# Designing a minibinder for the RCK C-terminal domain of NT01EI_3867

The target was the RCK C-terminal domain of the putative transport protein NT01EI_3867 from Edwardsiella ictaluri.

Target sequence: RDFDSRNGHSHELLQTMNIMVRNPNLSGLSIQEVPILNSDTIVCSRLKRGDFLMVPLPTTQIESGDLLHLVGQKQELENARLVIGE

Starting binder: LSEASKIDIILYKILKAHKNLPITLKDIDDIEKQAKNSKDPDRIRVSFKSKGKEYIFDIDLKQ

The predicted pose of the binder on its target:
């Protein structure tokens, strides 16, 4: 029901977002060095670089142009988009 | 923004609990097969081997 939102149903629904790394200040940093990606609320499940696809580790370095597949709650993913891809 | 798929929910829960666990694309494919064969669409048990150690997870897919 609509009235159960404070029980966390809408806030706990996991979503995904594909975000291209467009912030040049992030290039060369590892995932663990980017605070929004090193949170307990977001998981980066895949990284695509050109034709290469992998499941990254926290130590995996990101580059401008990487496509990150993120899983988390809506608000957290929207915040990540602003930092990473504008 | 789209609703997380079954595999995305599984990976989220595994990697949130085990941030440094190496998972390959082959592991994902194996996990998807295990999830597809599960009798219970809301709860699945998945297993895979990483660095010579077997991991077993009981994943609740209800949101």
């Amino acid at each position: 029901r609509d009235f159960d939102s404070r029980n966390g149903h809408s806030h706990e629904l996991l979503q995904t977002m594909n975000i291209m790394v467009r912030n040049p200040n992030l290039s060369g940093l590892s995932i663990q060095e980017v605070p929004i990606l090193n949170s307990d609320t977001i998981v980066c499940s895949r990284l695509k670089r050109g034709d290469f696809l992998m499941v990254p580790l926290p130590t995996t370095q990101i580059e401008s142009g990487d496509l990150l597949h993120l899983v988390g709650q809506k608000q957290e993913l929207e915040n990540a988009r602003l930092v990473i891809g504008e | 923004l789209s609703e997380a798929s079954k595999i995305d929910i599984i990976l989220y829960k595994i990697l949130k609990a085990h941030k440094n666990l190496p998972i390959t694309l082959k592991d994902i494919d194996d996990i998807e097969k295990q999830a597809k064969n599960s009798k219970d669409p809301d709860r699945i048990r998945v297993s895979f081997k990483s660095k010579g150690k077997e991991y077993i997870f009981d994943i609740d897919l209800k949101q």

Every structure and effect described here came from a computational prediction, and none was measured.

## The N-terminal loop and the first helix

Our first variant changed the binder by S2H, D8V, N20W and I23M, and was predicted to associate far less readily than the starting design, which remained the reference. It had no reliable bound structure. The binder's Asp8 had formed a salt bridge with target Arg46 and a hydrogen bond with target His69. Valine can make neither, though any of the four changes could have contributed.

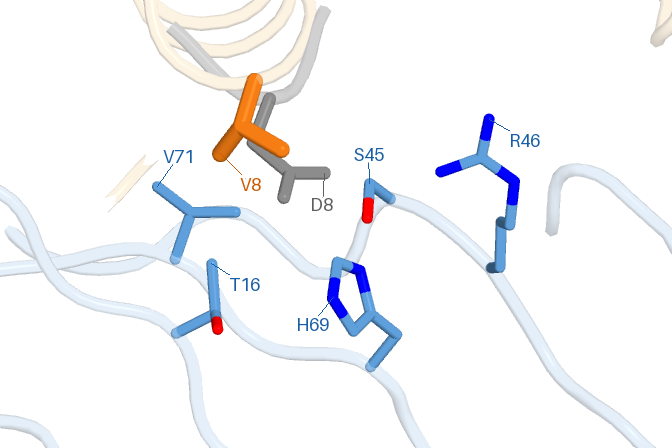
D8V near target Thr16, Arg46 and His69, with the old side chain gray, the new one orange and target residues blue. Dashes in these pictures mark polar contacts in a single prediction; the discussion ignores those that don't recur across predictions.

Variant S2T, A4I, I28D behaved in the model as a slightly compromised binder. In the binder's second helix, Asp28 traded contact with target Val55 for a salt bridge to target Arg46. Meanwhile, the N-terminal loop lost its backbone pairing with target Leu14 and Thr16, which may have outweighed the new charge pair.

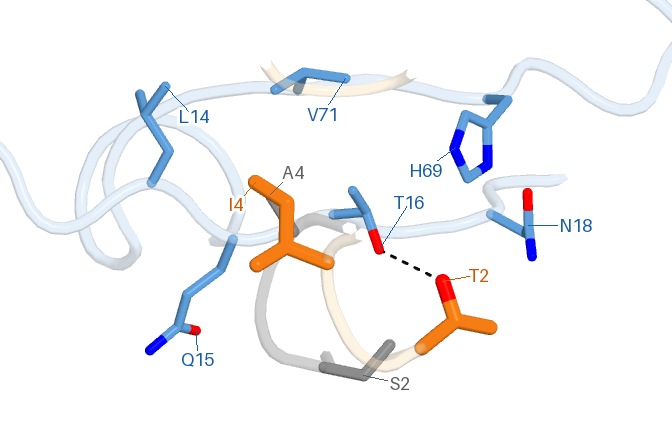
A4I and S2T beside target Leu14, Gln15 and Thr16.

For L1D, D8Y and I23W, the prediction was a large impairment, and the binder could not be placed with confidence. Its Leu1 had rested against target Gln15, Met17, Lys74 and Leu77. A charge on that partly oily patch might have been costly, as might a bulky ring in place of the binder's Asp8.

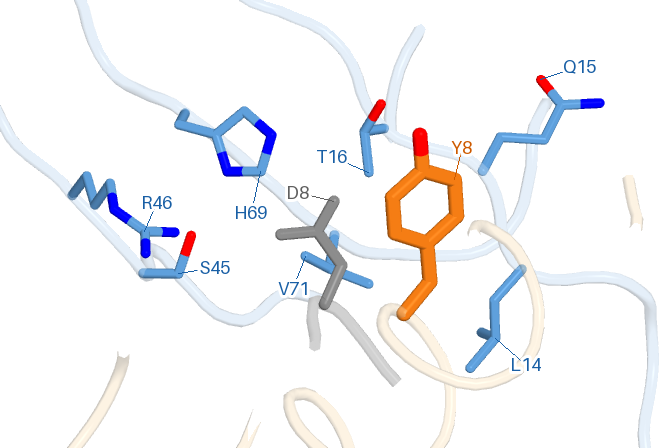
D8Y among target Thr16, Ser45, Arg46, His69 and Val71.

The S2L, Y12W, L25F variant was expected to associate far less readily than the reference. In the binder's first helix, Trp12 still touched target Leu14, Val43 and Val71 but lost target Thr41. Binder Leu2 gave up serine's side-chain hydrogen bond to target Thr16. Although binder Phe25 reached more of the target, neighboring contacts disappeared, so the larger rings may have disturbed the fit.

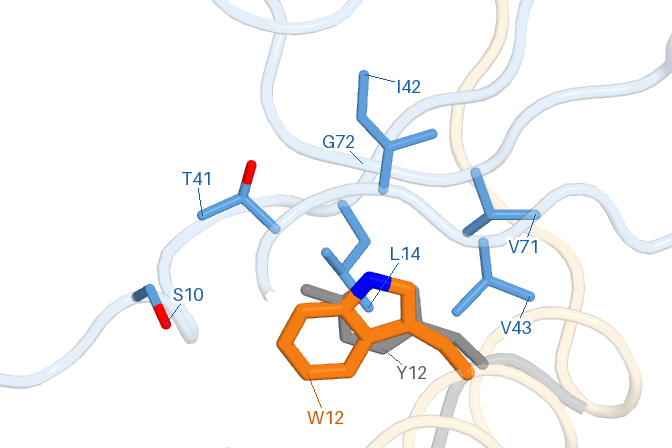
Y12W beside target Leu14, Thr41, Val43 and Val71.

Variant L1N, S2K, I7Q, K19H was modelled as a weaker binder. Its Gln7 gained a hydrogen bond to target Arg46, but its Asn1 no longer reached target Lys74 or Leu77, and its His19 lacked lysine's salt bridge to target Asp40. The cost may have been spread over several sites.

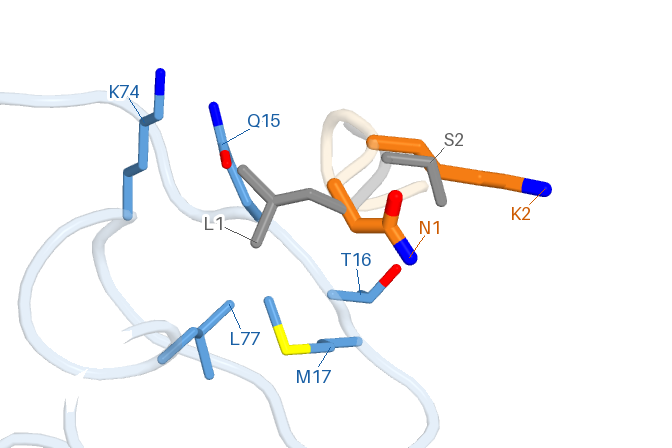
L1N and S2K near target Gln15, Thr16, Met17, Lys74 and Leu77.

## The first helix and the loops on either side

With L15A and K19L, the computed verdict was a probable impairment. The binder's Ala15 still touched target Val43, while its Leu19, in the loop after the first helix, lost the salt bridge to target Asp40 and found no lasting partner. Alanine offers less surface to bury than leucine, so either change could have mattered.

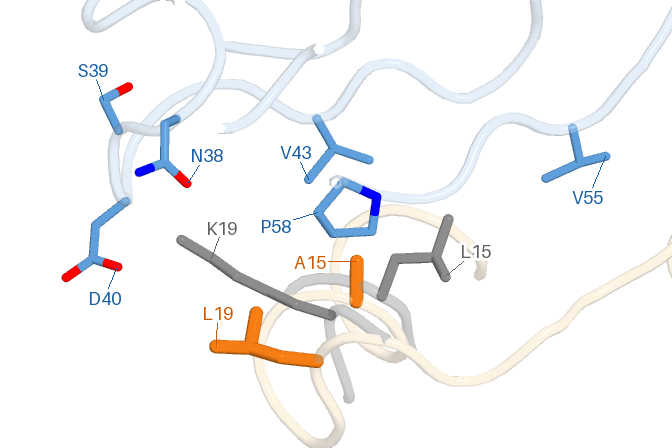
L15A and K19L near target Asp40, Val43, Val55 and Pro58.

The Y12F, Q63K variant was predicted to associate less readily. Binder Phe12 lost the hydroxyl's bond to the backbone of target Thr41, but kept the ring's contacts and added target Ile42. At the binder's C-terminus, Gln63 had touched target Leu13 and hydrogen-bonded to the backbone of target Leu14. Lysine did neither.

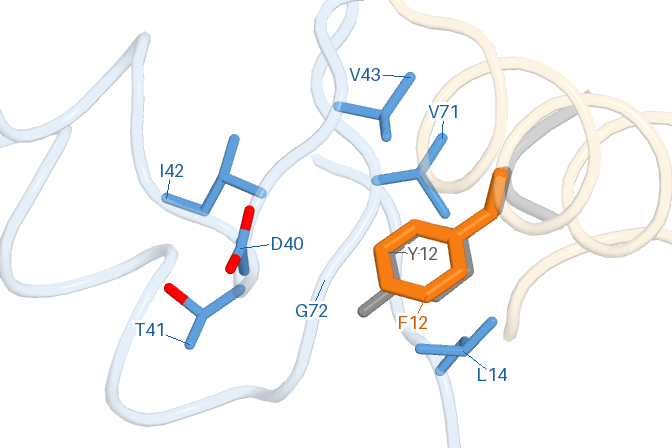
Y12F among target Leu14, Thr41, Ile42, Val43 and Val71.

Variant Y12F, K19P, K49I behaved in the model much like the reference, which was retained. Binder Phe12 sat as in the previous variant, Pro19 gave up the salt bridge to target Asp40, and Ile49 stayed off the interface. New bonds from binder Lys16 to the backbone of target Ser39 and Ile42 may have compensated. The comparison cast suspicion on Q63K for the previous loss, without isolating it.

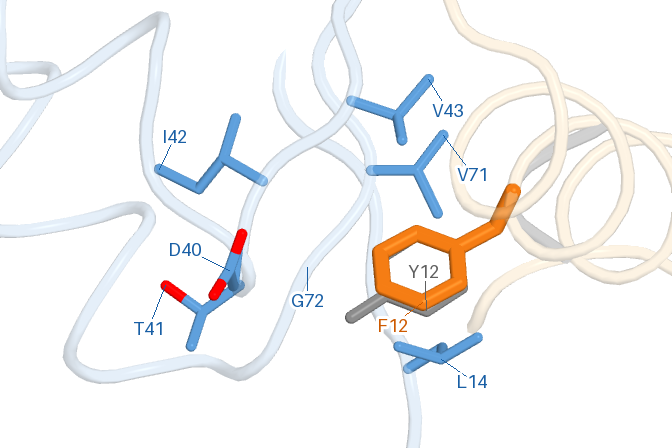
Y12F with target Leu14, Asp40, Thr41, Ile42 and Val43.

For L1Y, Y12H and I23M, the forecast was a large impairment. Binder Tyr1 traded target Gln15 and Leu77 for Glu78, and binder Met23 only grazed target Val55. The binder's His12 preserved the hydrogen bond to target Thr41, so keeping that bond was not enough. A more polar ring may have been a poor match for target Leu14, Val43 and Val71.

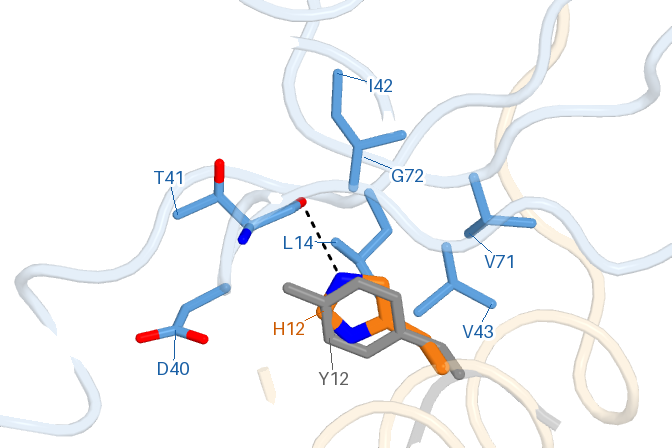
Y12H beside target Leu14, Thr41, Val43 and Val71.

The Y12I, L25Y variant was expected to associate far less readily, and no dependable arrangement emerged. Isoleucine may have failed to cover the patch occupied by the binder's Tyr12. But this was also another poor result with an aromatic residue at binder position 25, where leucine had lain against target Leu53.

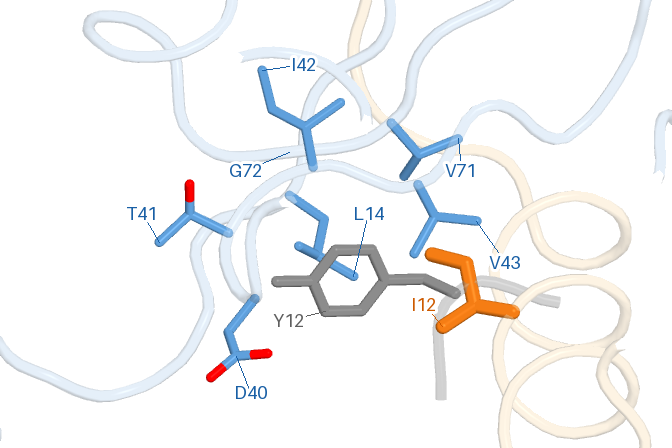
Y12I near target Leu14, Thr41, Val43 and Val71.

Variant L1T, D8Q was modelled as roughly equivalent to the reference and was not kept. Binder Thr1 retained much of leucine's contact and hydrogen-bonded to target Gln15. Binder Gln8 lost the bonds to target Arg46 and His69 but made one to Thr16. Apparently, position 8 could do without a charge here, perhaps because it could still hydrogen-bond.

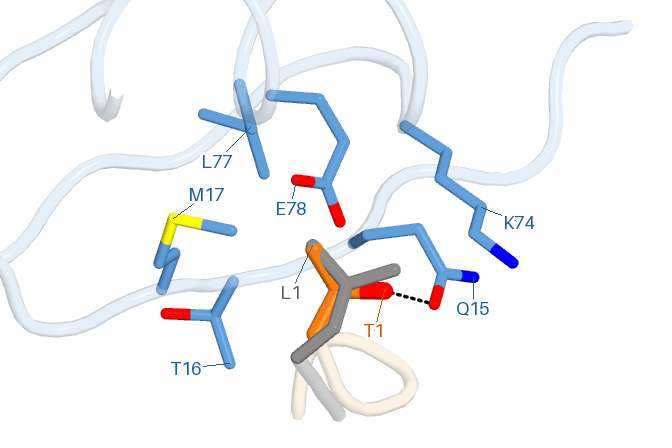
L1T beside target Gln15, Met17, Lys74 and Leu77.

For E3K, Y12F and L15R, the prediction was a probable improvement, and this variant became the reference. Binder Arg15 kept leucine's contact with target Val43 and added a hydrogen bond to the backbone of target Pro56. Arginine plausibly suited this spot because it has a hydrocarbon stem and a tip that can donate to a carbonyl. Binder Phe12 again reached target Ile42, and binder Asp8 gained a bond to target Ser45, while binder Lys3 let go of target Leu13. Since Y12F had brought no gain in earlier combinations, Arg15 was an attractive explanation, though an unproven one.

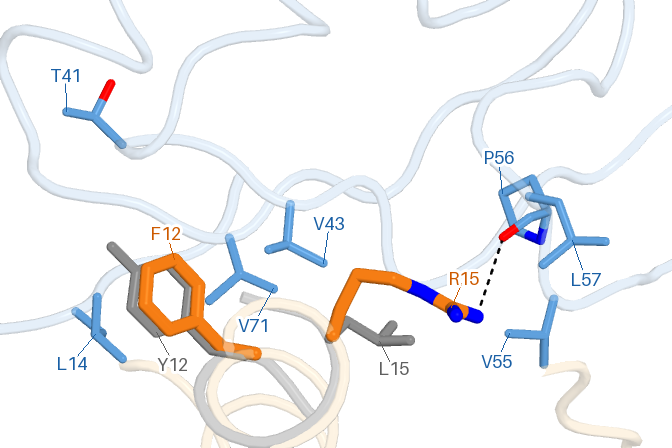
Y12F and L15R near target Leu14, Val43, Pro56 and Val71.

Built on that new reference, the K3V, A4N, K19Q variant was predicted to associate about as readily, and was set aside. Binder Asn4 lost the backbone pairing with target Leu14, and binder Leu1 left most of its patch. The binder's Phe12 and Lys16 picked up target Phe3, but the contacts did not clearly explain why the losses cost so little.

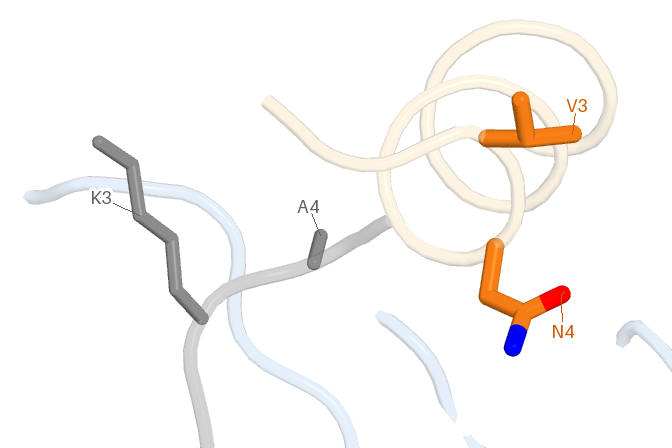
A4N and K3V, with the old binder laid onto the new pose and no target residue close enough to draw.

Variant R15M, Q63V behaved in the model as a compromised binder. Its Met15 lay against target Val43, Ser45 and Val55 but could not donate a hydrogen bond to Pro56. Its Val63 shifted to target Gly8 and His11, losing glutamine's bond to Leu14. Both changes thus removed a side-chain bond to the target backbone, which the new contacts apparently failed to replace.

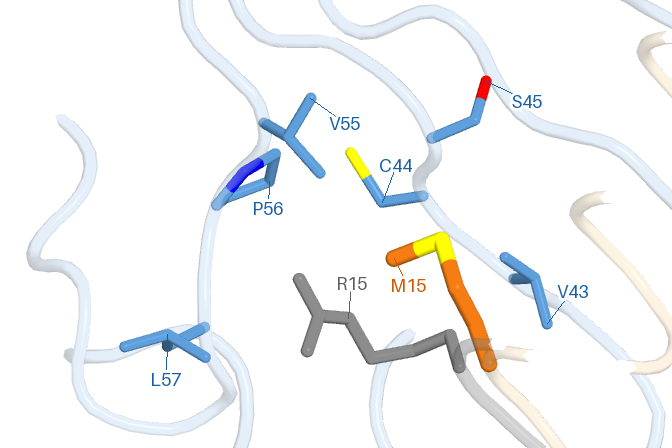
R15M among target Val43, Ser45, Val55 and Pro56.

With A4L, D8Q and R15I, the computed result was a large impairment, with no trustworthy complex to inspect. D8Q had been tolerated in another setting, which pointed toward extra bulk at binder position 4, the loss of arginine's reach to target Pro56, or the combination.

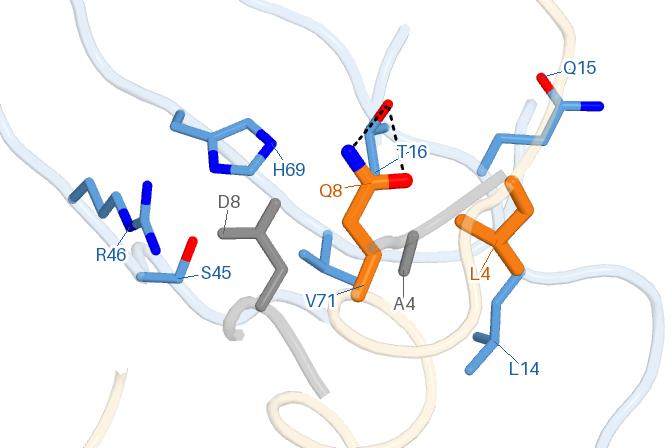
D8Q and A4L near target Leu14, Thr16, Arg46 and His69.

## The second helix and the N-terminal loop

The S2P, L25E variant was predicted to associate more readily, and it became the reference. Binder Glu25 stayed against target Leu53 and formed a salt bridge with target Arg46, while binder Asp8 lost its own bridge to that arginine. Glutamate seemed to suit a site with both an oily and a positive neighbor. Binder Pro2 lost serine's side-chain bond but kept the backbone pairing with target Thr16, and may have stiffened the loop. Either change could have supplied the gain.

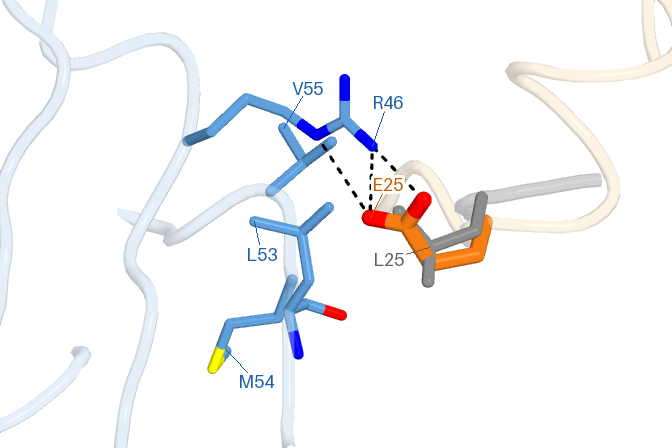
L25E beside target Arg46, Leu53, Met54 and Val55.

Variant K3P, K19P, I23L, A35L was modelled as about equal to this reference and was not carried forward. The binder's new prolines only brushed the target, where the lysines had touched target Leu13 and Pro58. Binder Leu23 preserved the contact with target Val55, and binder Leu35 lay off the interface. These positions appeared fairly permissive.

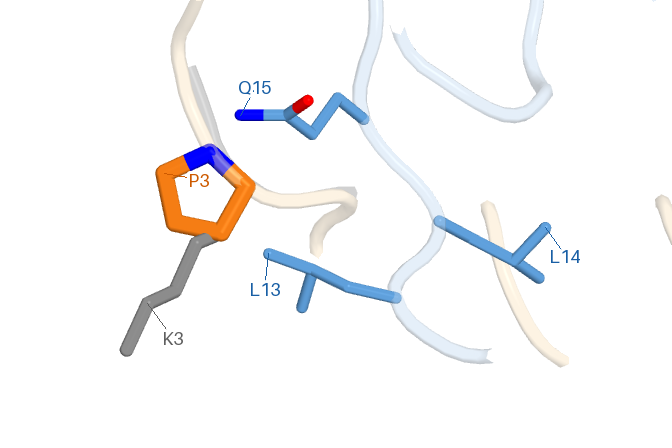
K3P near target Leu13, Leu14 and Gln15.

For K3P, A17K, I28V and K62R, the prediction was a slight improvement, and all four changes were kept. Binder Pro3 and Val28 made only glancing contacts, and binder Lys17 and Arg62 had no steady partner on the target. The binder's Glu25 gained contact with target Met54, but the interface offered no clear reason for the small gain.

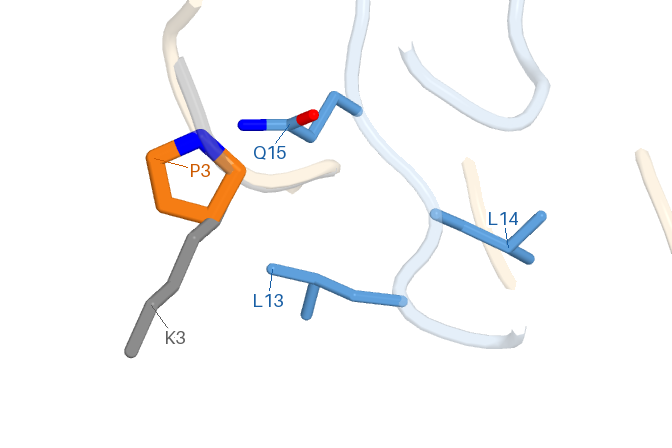
K3P alongside target Leu13, Leu14 and Gln15.

## The interface as a whole

That variant was the best overall, with predicted binding far better than at the start. Relative to the starting design, it carried S2P, E3P, Y12F, L15R, A17K, L25E, I28V and K62R.

Final binder: LPPASKIDIILFKIRKKHKNLPITEKDVDDIEKQAKNSKDPDRIRVSFKSKGKEYIFDIDLRQ

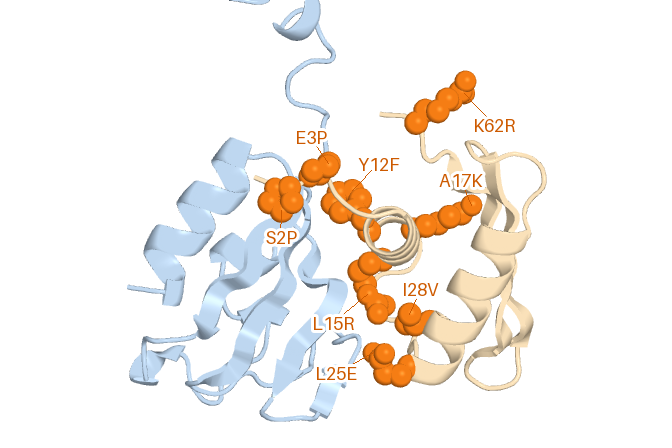
The final complex, with the target pale blue, the binder pale orange and the side chains that differ from the start as orange spheres.

So what did this target want? Because changes always came in groups, the preferences were inferred. On the binder's first helix, the predictions favored a hydrogen-bonding Asp8 near target Ser45 and His69, a Phe12 ring over target Leu14, Val43 and Val71, and Arg15 reaching the backbone of target Pro56. Complementary charges accompanied them, with binder Lys16 facing target Asp40 and binder Glu25 facing target Arg46.

At the binder's ends, the predictions favored Leu1 against target Met17 and Leu77, Pro2 and a small Ala4 pairing with the target backbone, and Gln63 bonding to target Leu14. They went against designs with valine or tyrosine at binder position 8, tryptophan, histidine or isoleucine at 12, or aromatic rings at 25, and against those that gave up the bonds from the binder's Arg15 or Gln63 to the target backbone.